# Mutating a minibinder against Archease

The target was Archease from an Ignavibacteria bacterium.

Target sequence: MTYKFLDHTADIGIEVIAPDLKQAFIEAIFGLLELIFNKSFKEFDIKNGFEILEIESNDLESLFVDTLNEILFLIDSRKIIPLKPEIIVMSNNTLKLKYNPMNFDYSKFPVQLYVKAVTYHQLEINQSNELTTIKFYLDI

Starting minibinder: MSELEREYRELLARADALAEEARRTAREHGPDEAAVERWIELYFAGPEEAETLEEIVAGLRTAIRRLERMIRLLQ

Predicted structure:
């Protein structure tokens, strides 16, 4: 009898650095989109109205994970990319996210990396007087 | 049966009903049904295993909020 431990490639992470918590969440959204599509959406816009996503969670870490997983849900289920994301209201456990929904299909925006979920694994949110950093990992 | 056990059963039944509504909404309106099913499963699993009935009940309240939000996003 024998066994072998195989190398594990699952942990892809993103680190965000921003002046405050709202901007850190927004940068994380852009980082997630760029990882999925291999394209930056920071300069994309659409003149087709907006939607509001309202999230209530148990704490700040849960709020972050829930927010990013709702972005994945919009891509996965509705085939939209949330352009010009803006947090208009935020507390430690609630937020309202405004975005301009852009319909897409995979022929025009092929998925480079399939992300199952954003996880709590090794999640770090650090706030100082001058910077907020977020490090988070993806389940692929 | 304790009051907490009664609440657990009521919340579980409500979460199941919301999951069925989400499935029905996806089936009738065009959102990807396989995607909706994957997200339903994720919302029921939660991010961590609960150890007490109180924690399980709190997790069900969170799942219900997520399912209600999902249904709005599917419409």

All structures and changes in binding described here were computed, not measured.

## Design 1: Tyr43→Phe

With Tyr43→Phe, affinity for the target was predicted to decrease. Tyr43, in the binder's second helix, had formed a hydrogen bond with the target's Glu70. Phenylalanine keeps the ring but lacks the hydroxyl, and the mutant could not be placed reliably on the target. This suggested that the hydrogen bond mattered, and the starting design remained the running best.

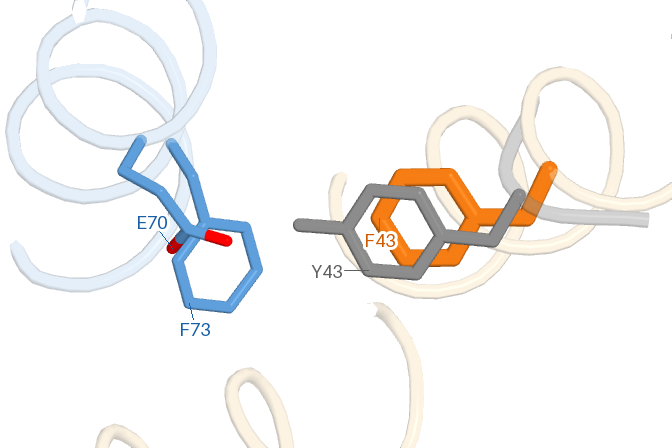
Tyr43→Phe beside the target's Glu70 and Phe73, with the old side chain in gray, the new one in orange and target residues in blue. The close-ups each come from a single predicted structure, whose polar contacts are dashed; a bond that most other predictions lack is treated as absent in the text.

## Design 2: Leu42→Phe

When the binder underwent Leu42→Phe, its complex with the target was expected to form more readily. Leu42, also in the second helix, had only grazed the target's Ala117, whereas phenylalanine rested against it. The larger ring probably bridged a gap that leucine had left open. This design became the running best.

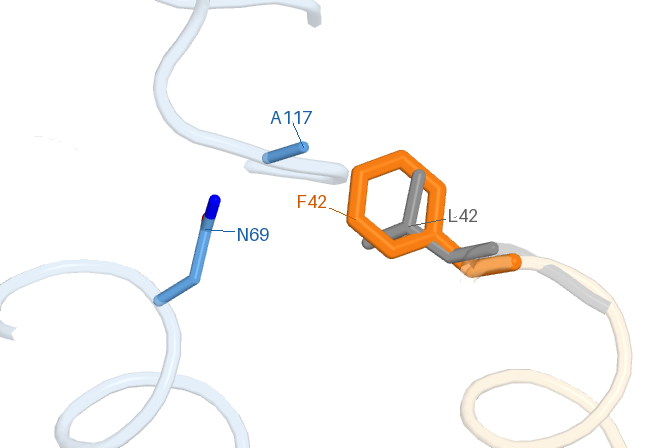
Leu42→Phe with the target's Asn69 and Ala117.

## Design 3: Phe42→Lys

Relative to the running best, Phe42→Lys was predicted to be roughly neutral for binding. Lysine gave up the contact with the target's Ala117 but formed a hydrogen bond to the backbone of neighboring Lys116. A long, flexible side chain with a polar tip could apparently substitute for the ring. With no clear gain, Phe42 stayed.

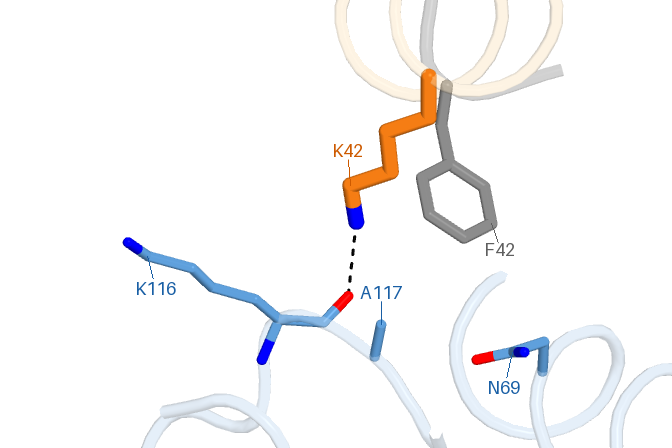
Phe42→Lys with the target's Asn69, Lys116 and Ala117.

## Design 4: Arg65→Glu

In the predictions, Arg65→Glu seemed to strongly disfavor complex formation. From the binder's third helix, Arg65 had made hydrogen bonds to the target's Glu56 backbone and to Asn58. The mutant yielded no trustworthy arrangement of the complex. Glutamate is shorter, cannot donate hydrogen bonds as arginine does, and would bring negative charge toward an acidic stretch of the target, all plausible reasons for the loss. Arg65 was kept.

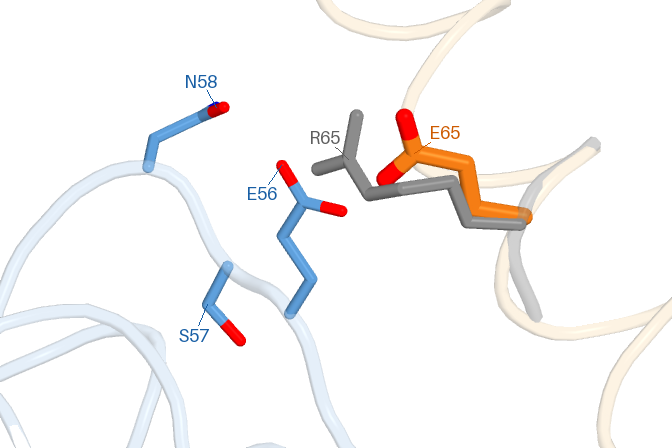
Arg65→Glu laid onto the earlier design's pose, with the target's Glu56, Ser57 and Asn58.

## Design 5: Val36→Ile

As a variant of the running best, Val36→Ile was modelled as a much weaker binder. Val36, in the second helix, had lightly brushed the target's Phe73 and Ser77, and with isoleucine the binder's placement became uncertain. Such faint contacts did not explain so large a loss, although there may have been no room for an extra carbon. Val36 was retained.

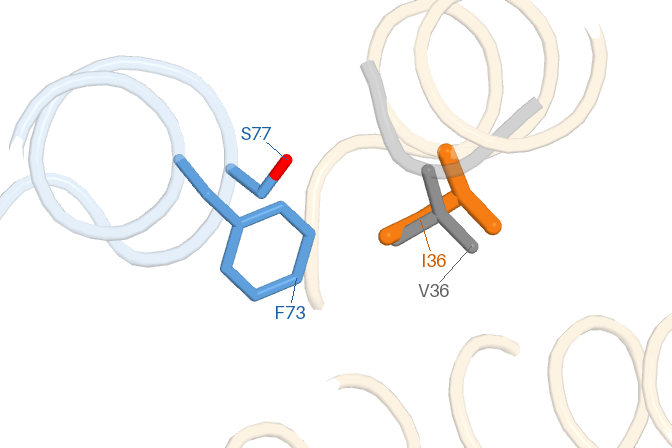
Val36→Ile with the target's Phe73 and Ser77.

## Design 6: Arg69→Lys

Predicted affinity fell with Arg69→Lys. Arg69, in the third helix, had lain against the target's Leu53, Ile55 and Glu70, forming a salt bridge with that glutamate. Lysine preserved the bridge and added a hydrogen bond to the target's Glu54 backbone, but lost the packing.

Elsewhere, the binder's Tyr43 lost its hydrogen bond, its Asp32 lost packing against the target's Ser77, and its Leu73 drew away from the target's Leu74. Positive charge alone appeared insufficient without arginine's broad, flat end, so Arg69 stayed.

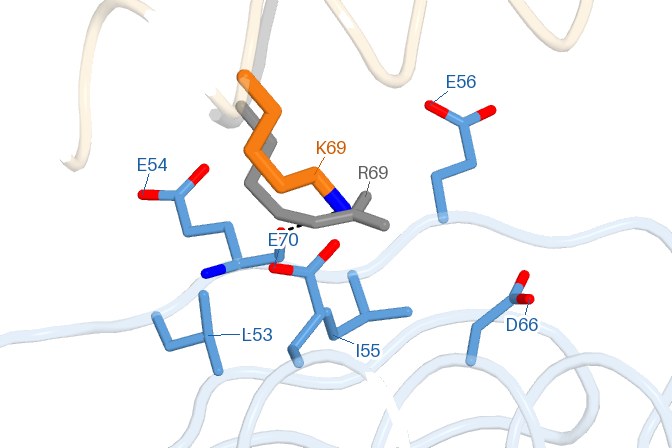
Arg69→Lys with the target's Leu53, Glu54, Ile55, Glu56, Asp66 and Glu70.

## Design 7: Pro31→Ala

Once the binder carried Pro31→Ala, the complex was expected to form much more readily. Pro31, in the loop before the second helix, had pressed against the target's Ser77, which alanine hardly reached. However, the binder's Val36 now settled against the target's Phe73, and the binder's Leu73 against the target's Glu70.

Proline constrains the backbone, so removing it may have let the helices seat better. The benefit seemed to arise away from the mutated residue. This design, carrying Pro31→Ala + Leu42→Phe, became the running best.

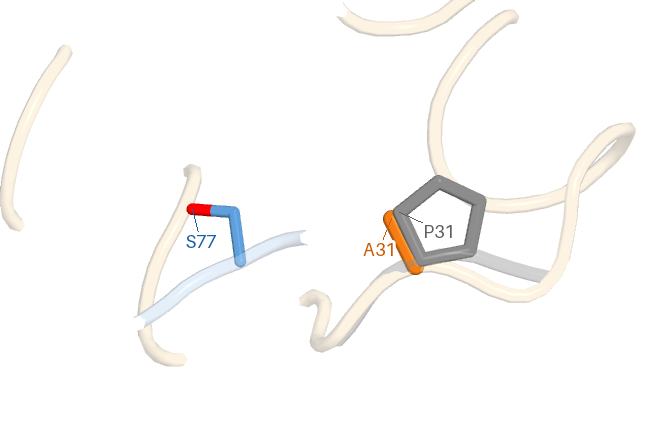
Pro31→Ala with the target's Ser77.

## Design 8: Arg38→His

Arg38→His was computed to be detrimental to binding. In the starting design, this second-helix arginine had formed a salt bridge with the target's Asp76 and a hydrogen bond with Tyr114, but in the running best it only skimmed them. Histidine instead leaned on the target's Lys116 and hydrogen-bonded to its backbone.

The binder's Trp39 gained contact with the target's Ala117, while its Val36 lost the packing against the target's Phe73. That loss may have outweighed the new contacts, as might removing positive charge near the target's Asp76. The mutation was dropped.

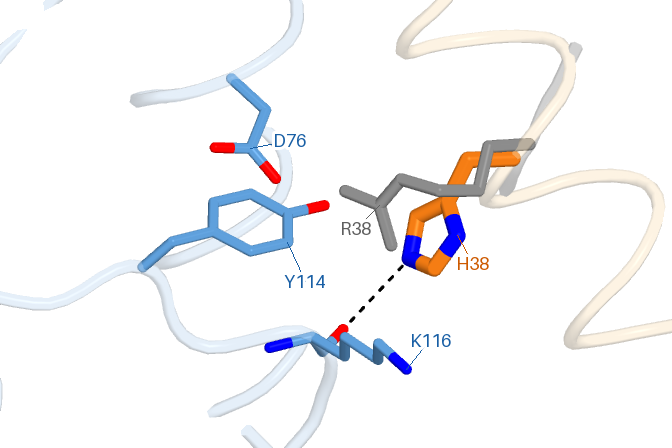
Arg38→His with the target's Asp76, Tyr114 and Lys116.

## Design 9: Trp39→Leu

Relative to the running best, Trp39→Leu appeared in the modelling to sharply disfavor complex formation. Trp39, in the second helix, had nestled against the target's Asn69, Leu72 and Phe73 while hydrogen-bonding to Asp76. With leucine, no dependable binding position emerged. Leucine is hydrophobic but offers neither the wide indole ring nor its NH donor, and either could have been missed. Trp39 remained.

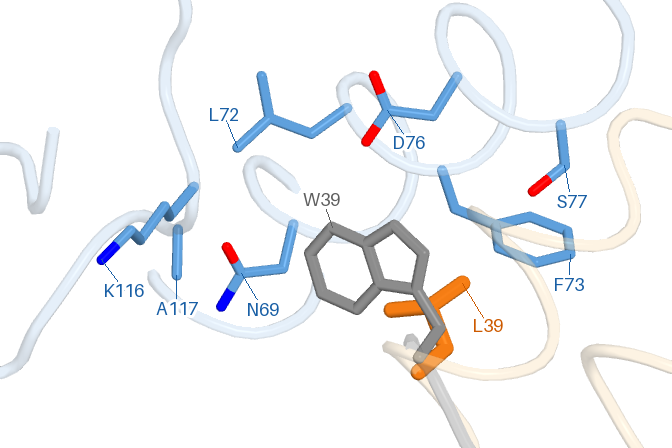
Trp39→Leu laid onto the earlier design's pose, near the target's Asn69, Leu72, Phe73 and Asp76.

## Design 10: Leu12→Lys

The Leu12→Lys variant was predicted to bind about as effectively as the running best. Position 12 lay in the binder's first helix, and neither residue made lasting contact with the target. That probably explained why even a switch from hydrophobic to charged mattered so little. The mutation was not carried forward.

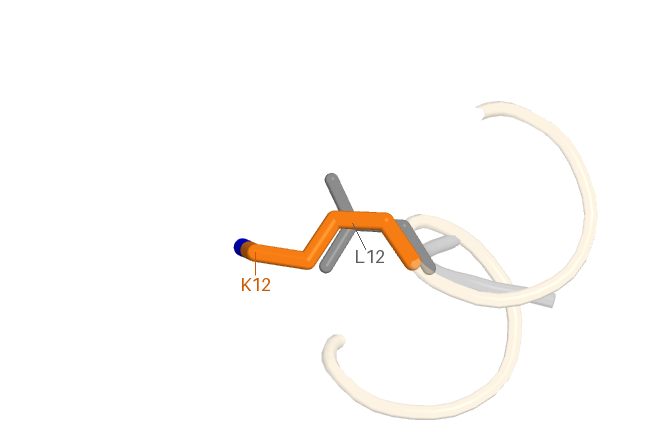
Leu12→Lys, with no target residue near enough to be drawn.

## Design 11: Trp39→Val

With Trp39→Val, affinity was expected to drop steeply. As with leucine, the complex could not be modelled with confidence. Valine's short, branched side chain was unlikely to span the target's Asn69, Leu72 and Phe73, and it had no donor for Asp76. It also suits helices relatively poorly. The running best kept its tryptophan.

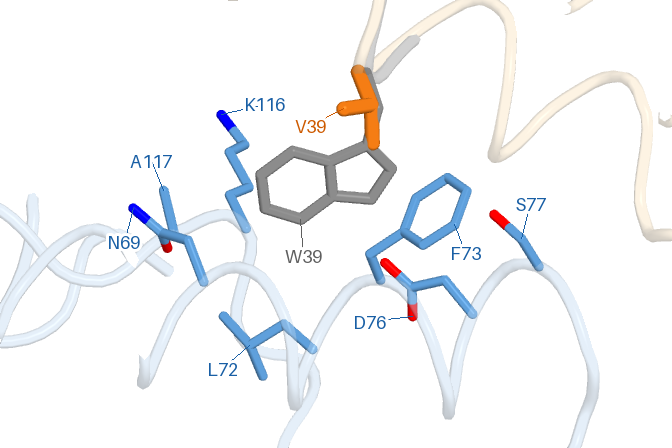
Trp39→Val laid onto the earlier design's pose, near the target's Asn69, Leu72, Phe73 and Asp76.

## Design 12: Glu7→Arg

After Glu7→Arg, the complex was predicted to form about as readily as before. This first-helix position had no persistent contact with the target in either design. Reversing a charge presumably counted for little away from the interface, and Glu7 was left in place.

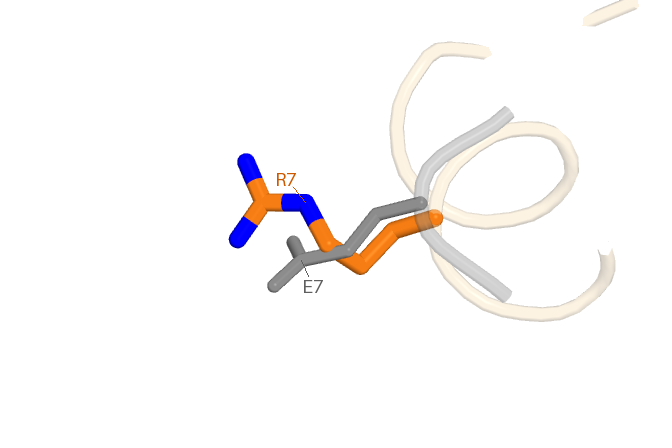
Glu7→Arg, with no target residue close enough to show.

## Design 13: Gln75→Arg

Gln75→Arg was computed to be essentially neutral for binding. The binder's C-terminal residue lay just beyond the third helix, and neither glutamine nor arginine engaged the target steadily. The added charge apparently found no partner, so the running best was unchanged.

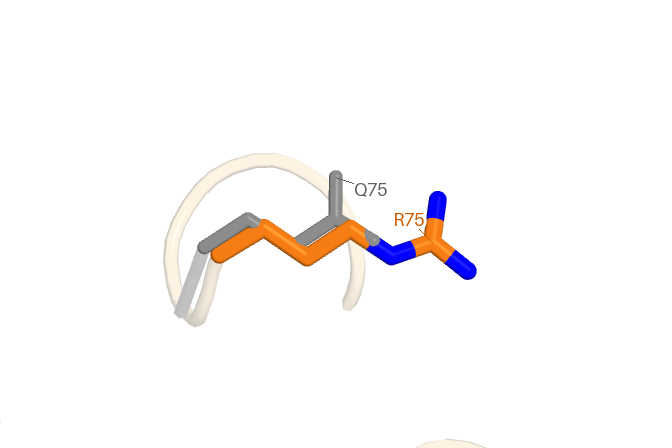
Gln75→Arg, with no target residue within drawing range.

## Design 14: Leu73→Arg

In the model, Leu73→Arg seemed to disfavor complex formation. The binder's Leu73, near the end of the third helix, had fitted against the target's Leu53, Glu70 and Phe73, with a backbone hydrogen bond to Arg78. Arginine retained most of this, reached the target's Leu74, and added a salt bridge to Glu70 and a hydrogen bond to Tyr99.

It also brought positive charge close to the target's Arg78, and the binder's Arg69 lost its packing against the target's Leu53. Repulsion and a disturbed neighbor may together have outweighed the additions. Leu73 was kept.

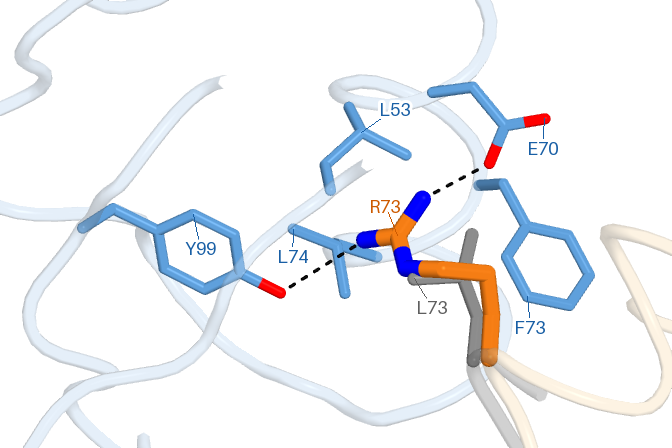
Leu73→Arg with the target's Leu53, Glu70, Phe73, Leu74 and Tyr99.

## Design 15: Trp39→Gln

The Trp39→Gln variant was predicted to be a far weaker binder than the running best. Again, no convincing placement was found. Glutamine could in principle donate a hydrogen bond to the target's Asp76, but offered little surface for Leu72 and Phe73. Together with leucine and valine, it suggested that neither a smaller donor nor a smaller hydrophobic group could replace the indole. Trp39 stayed.

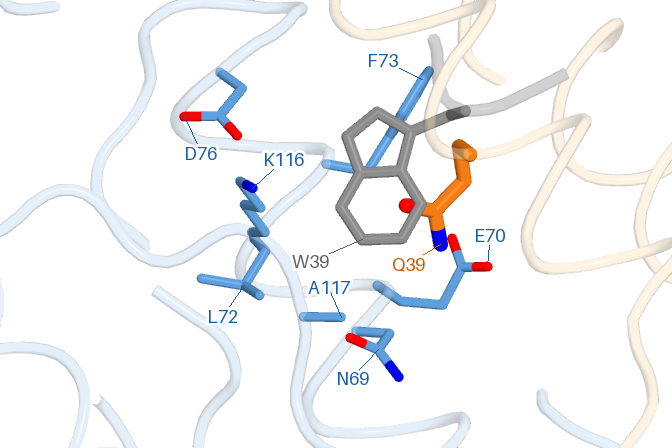
Trp39→Gln near the target's Asn69, Leu72, Phe73 and Asp76.

## Design 16: Tyr43→Pro

Tyr43→Pro was expected to lower affinity for the target. Proline lost the hydrogen bond to the target's Glu70 and made no stable contact in its place. The binder's Arg65 also let go of the target's Glu56, and the salt bridge to the target's Asp66 passed from the binder's Arg66 to its Arg69.

Proline may have distorted the second helix, but the defect it shared with phenylalanine was the missing hydroxyl. Tyr43 was retained.

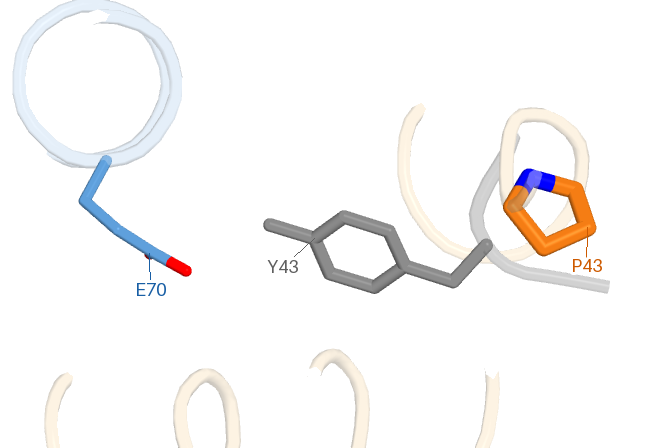
Tyr43→Pro with the target's Glu70.

## Design 17: Phe42→Asn

When the binder underwent Phe42→Asn, the complex was predicted to form less readily. Asparagine lost the packing against the target's Ala117 and only grazed Lys116. The binder's Arg65 and Leu73 also lost their packing against the target's Glu56 and Glu70, respectively.

Reach seemed to matter more than polarity here, since phenylalanine and lysine engaged the target while the shorter leucine and asparagine scarcely did. Phe42 remained.

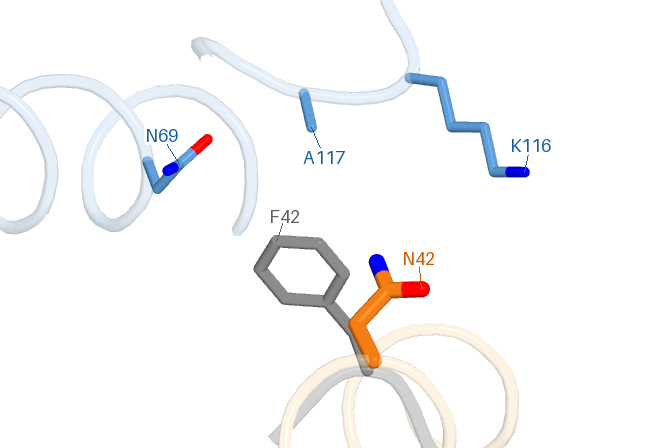
Phe42→Asn with the target's Asn69, Lys116 and Ala117.

## Design 18: Leu73→Phe

Relative to the running best, Leu73→Phe was modelled as detrimental to binding. Phenylalanine preserved leucine's contacts and also reached the target's Leu74. The binder's Arg69 gained a salt bridge to the target's Asp66 but, as with Leu73→Arg, lost its packing against the target's Leu53. Both larger side chains may therefore have crowded this neighbor, whatever their charge. Leu73 stayed.

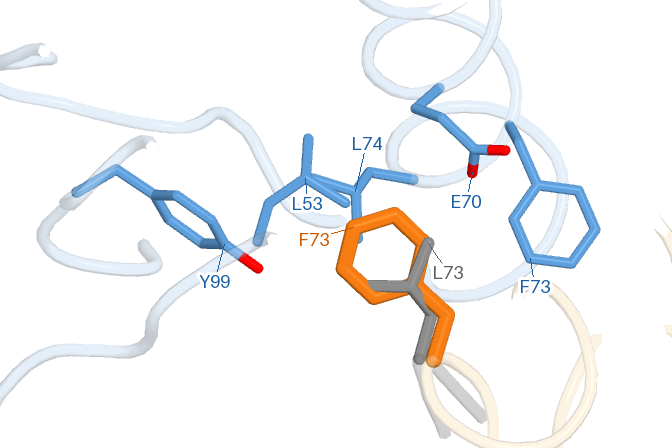
Leu73→Phe with the target's Leu53, Glu70, Phe73, Leu74 and Tyr99.

## What the predictions favor

The best design overall was design 7, carrying Pro31→Ala + Leu42→Phe. It was predicted to bind much better than the starting design, with a confidently modelled interface.

Final minibinder: MSELEREYRELLARADALAEEARRTAREHGADEAAVERWIEFYFAGPEEAETLEEIVAGLRTAIRRLERMIRLLQ

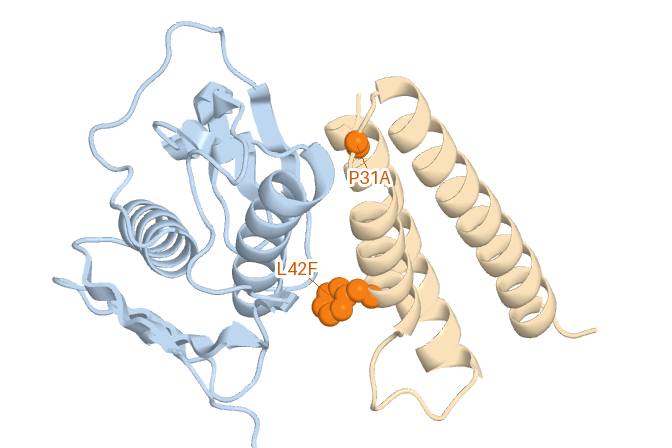
The final complex, with the target in pale blue, the binder in pale orange and the side chains that differ from the start as orange spheres.

The predictions favored a binder whose second and third helices closed around the target's Phe73, using Val36, Trp39, Met70, Leu73 and Leu74. Trp39 supplied both a broad ring and a donor for the target's Asp76, and every replacement tried was heavily disfavored. Val36 and Leu73 did better than larger residues, so added bulk there was best avoided.

Around this core, the target's acidic surface suited donors and positive charge. The predictions favored the binder's Tyr43 hydroxyl for the target's Glu70, Arg69 for both charge and packing, and Arg65 over an acidic residue near the target's Glu56. Arginine was also preferred to histidine at binder position 38. The binder's Asp32 and Arg66 formed salt bridges with the target's Lys79 and Asp66, and its Ala35 lay against the target's Asp76 and Ser77, but these positions went untested.

At the edges, the predictions favored alanine over proline at binder position 31, and a side chain at position 42 long enough to reach the target's Lys116 or Ala117. Mutations at binder positions 7, 12 and 75 offered little. Extra contacts were no guarantee of better predicted binding, particularly when they came at the cost of the packing made by the binder's Val36 or Arg69.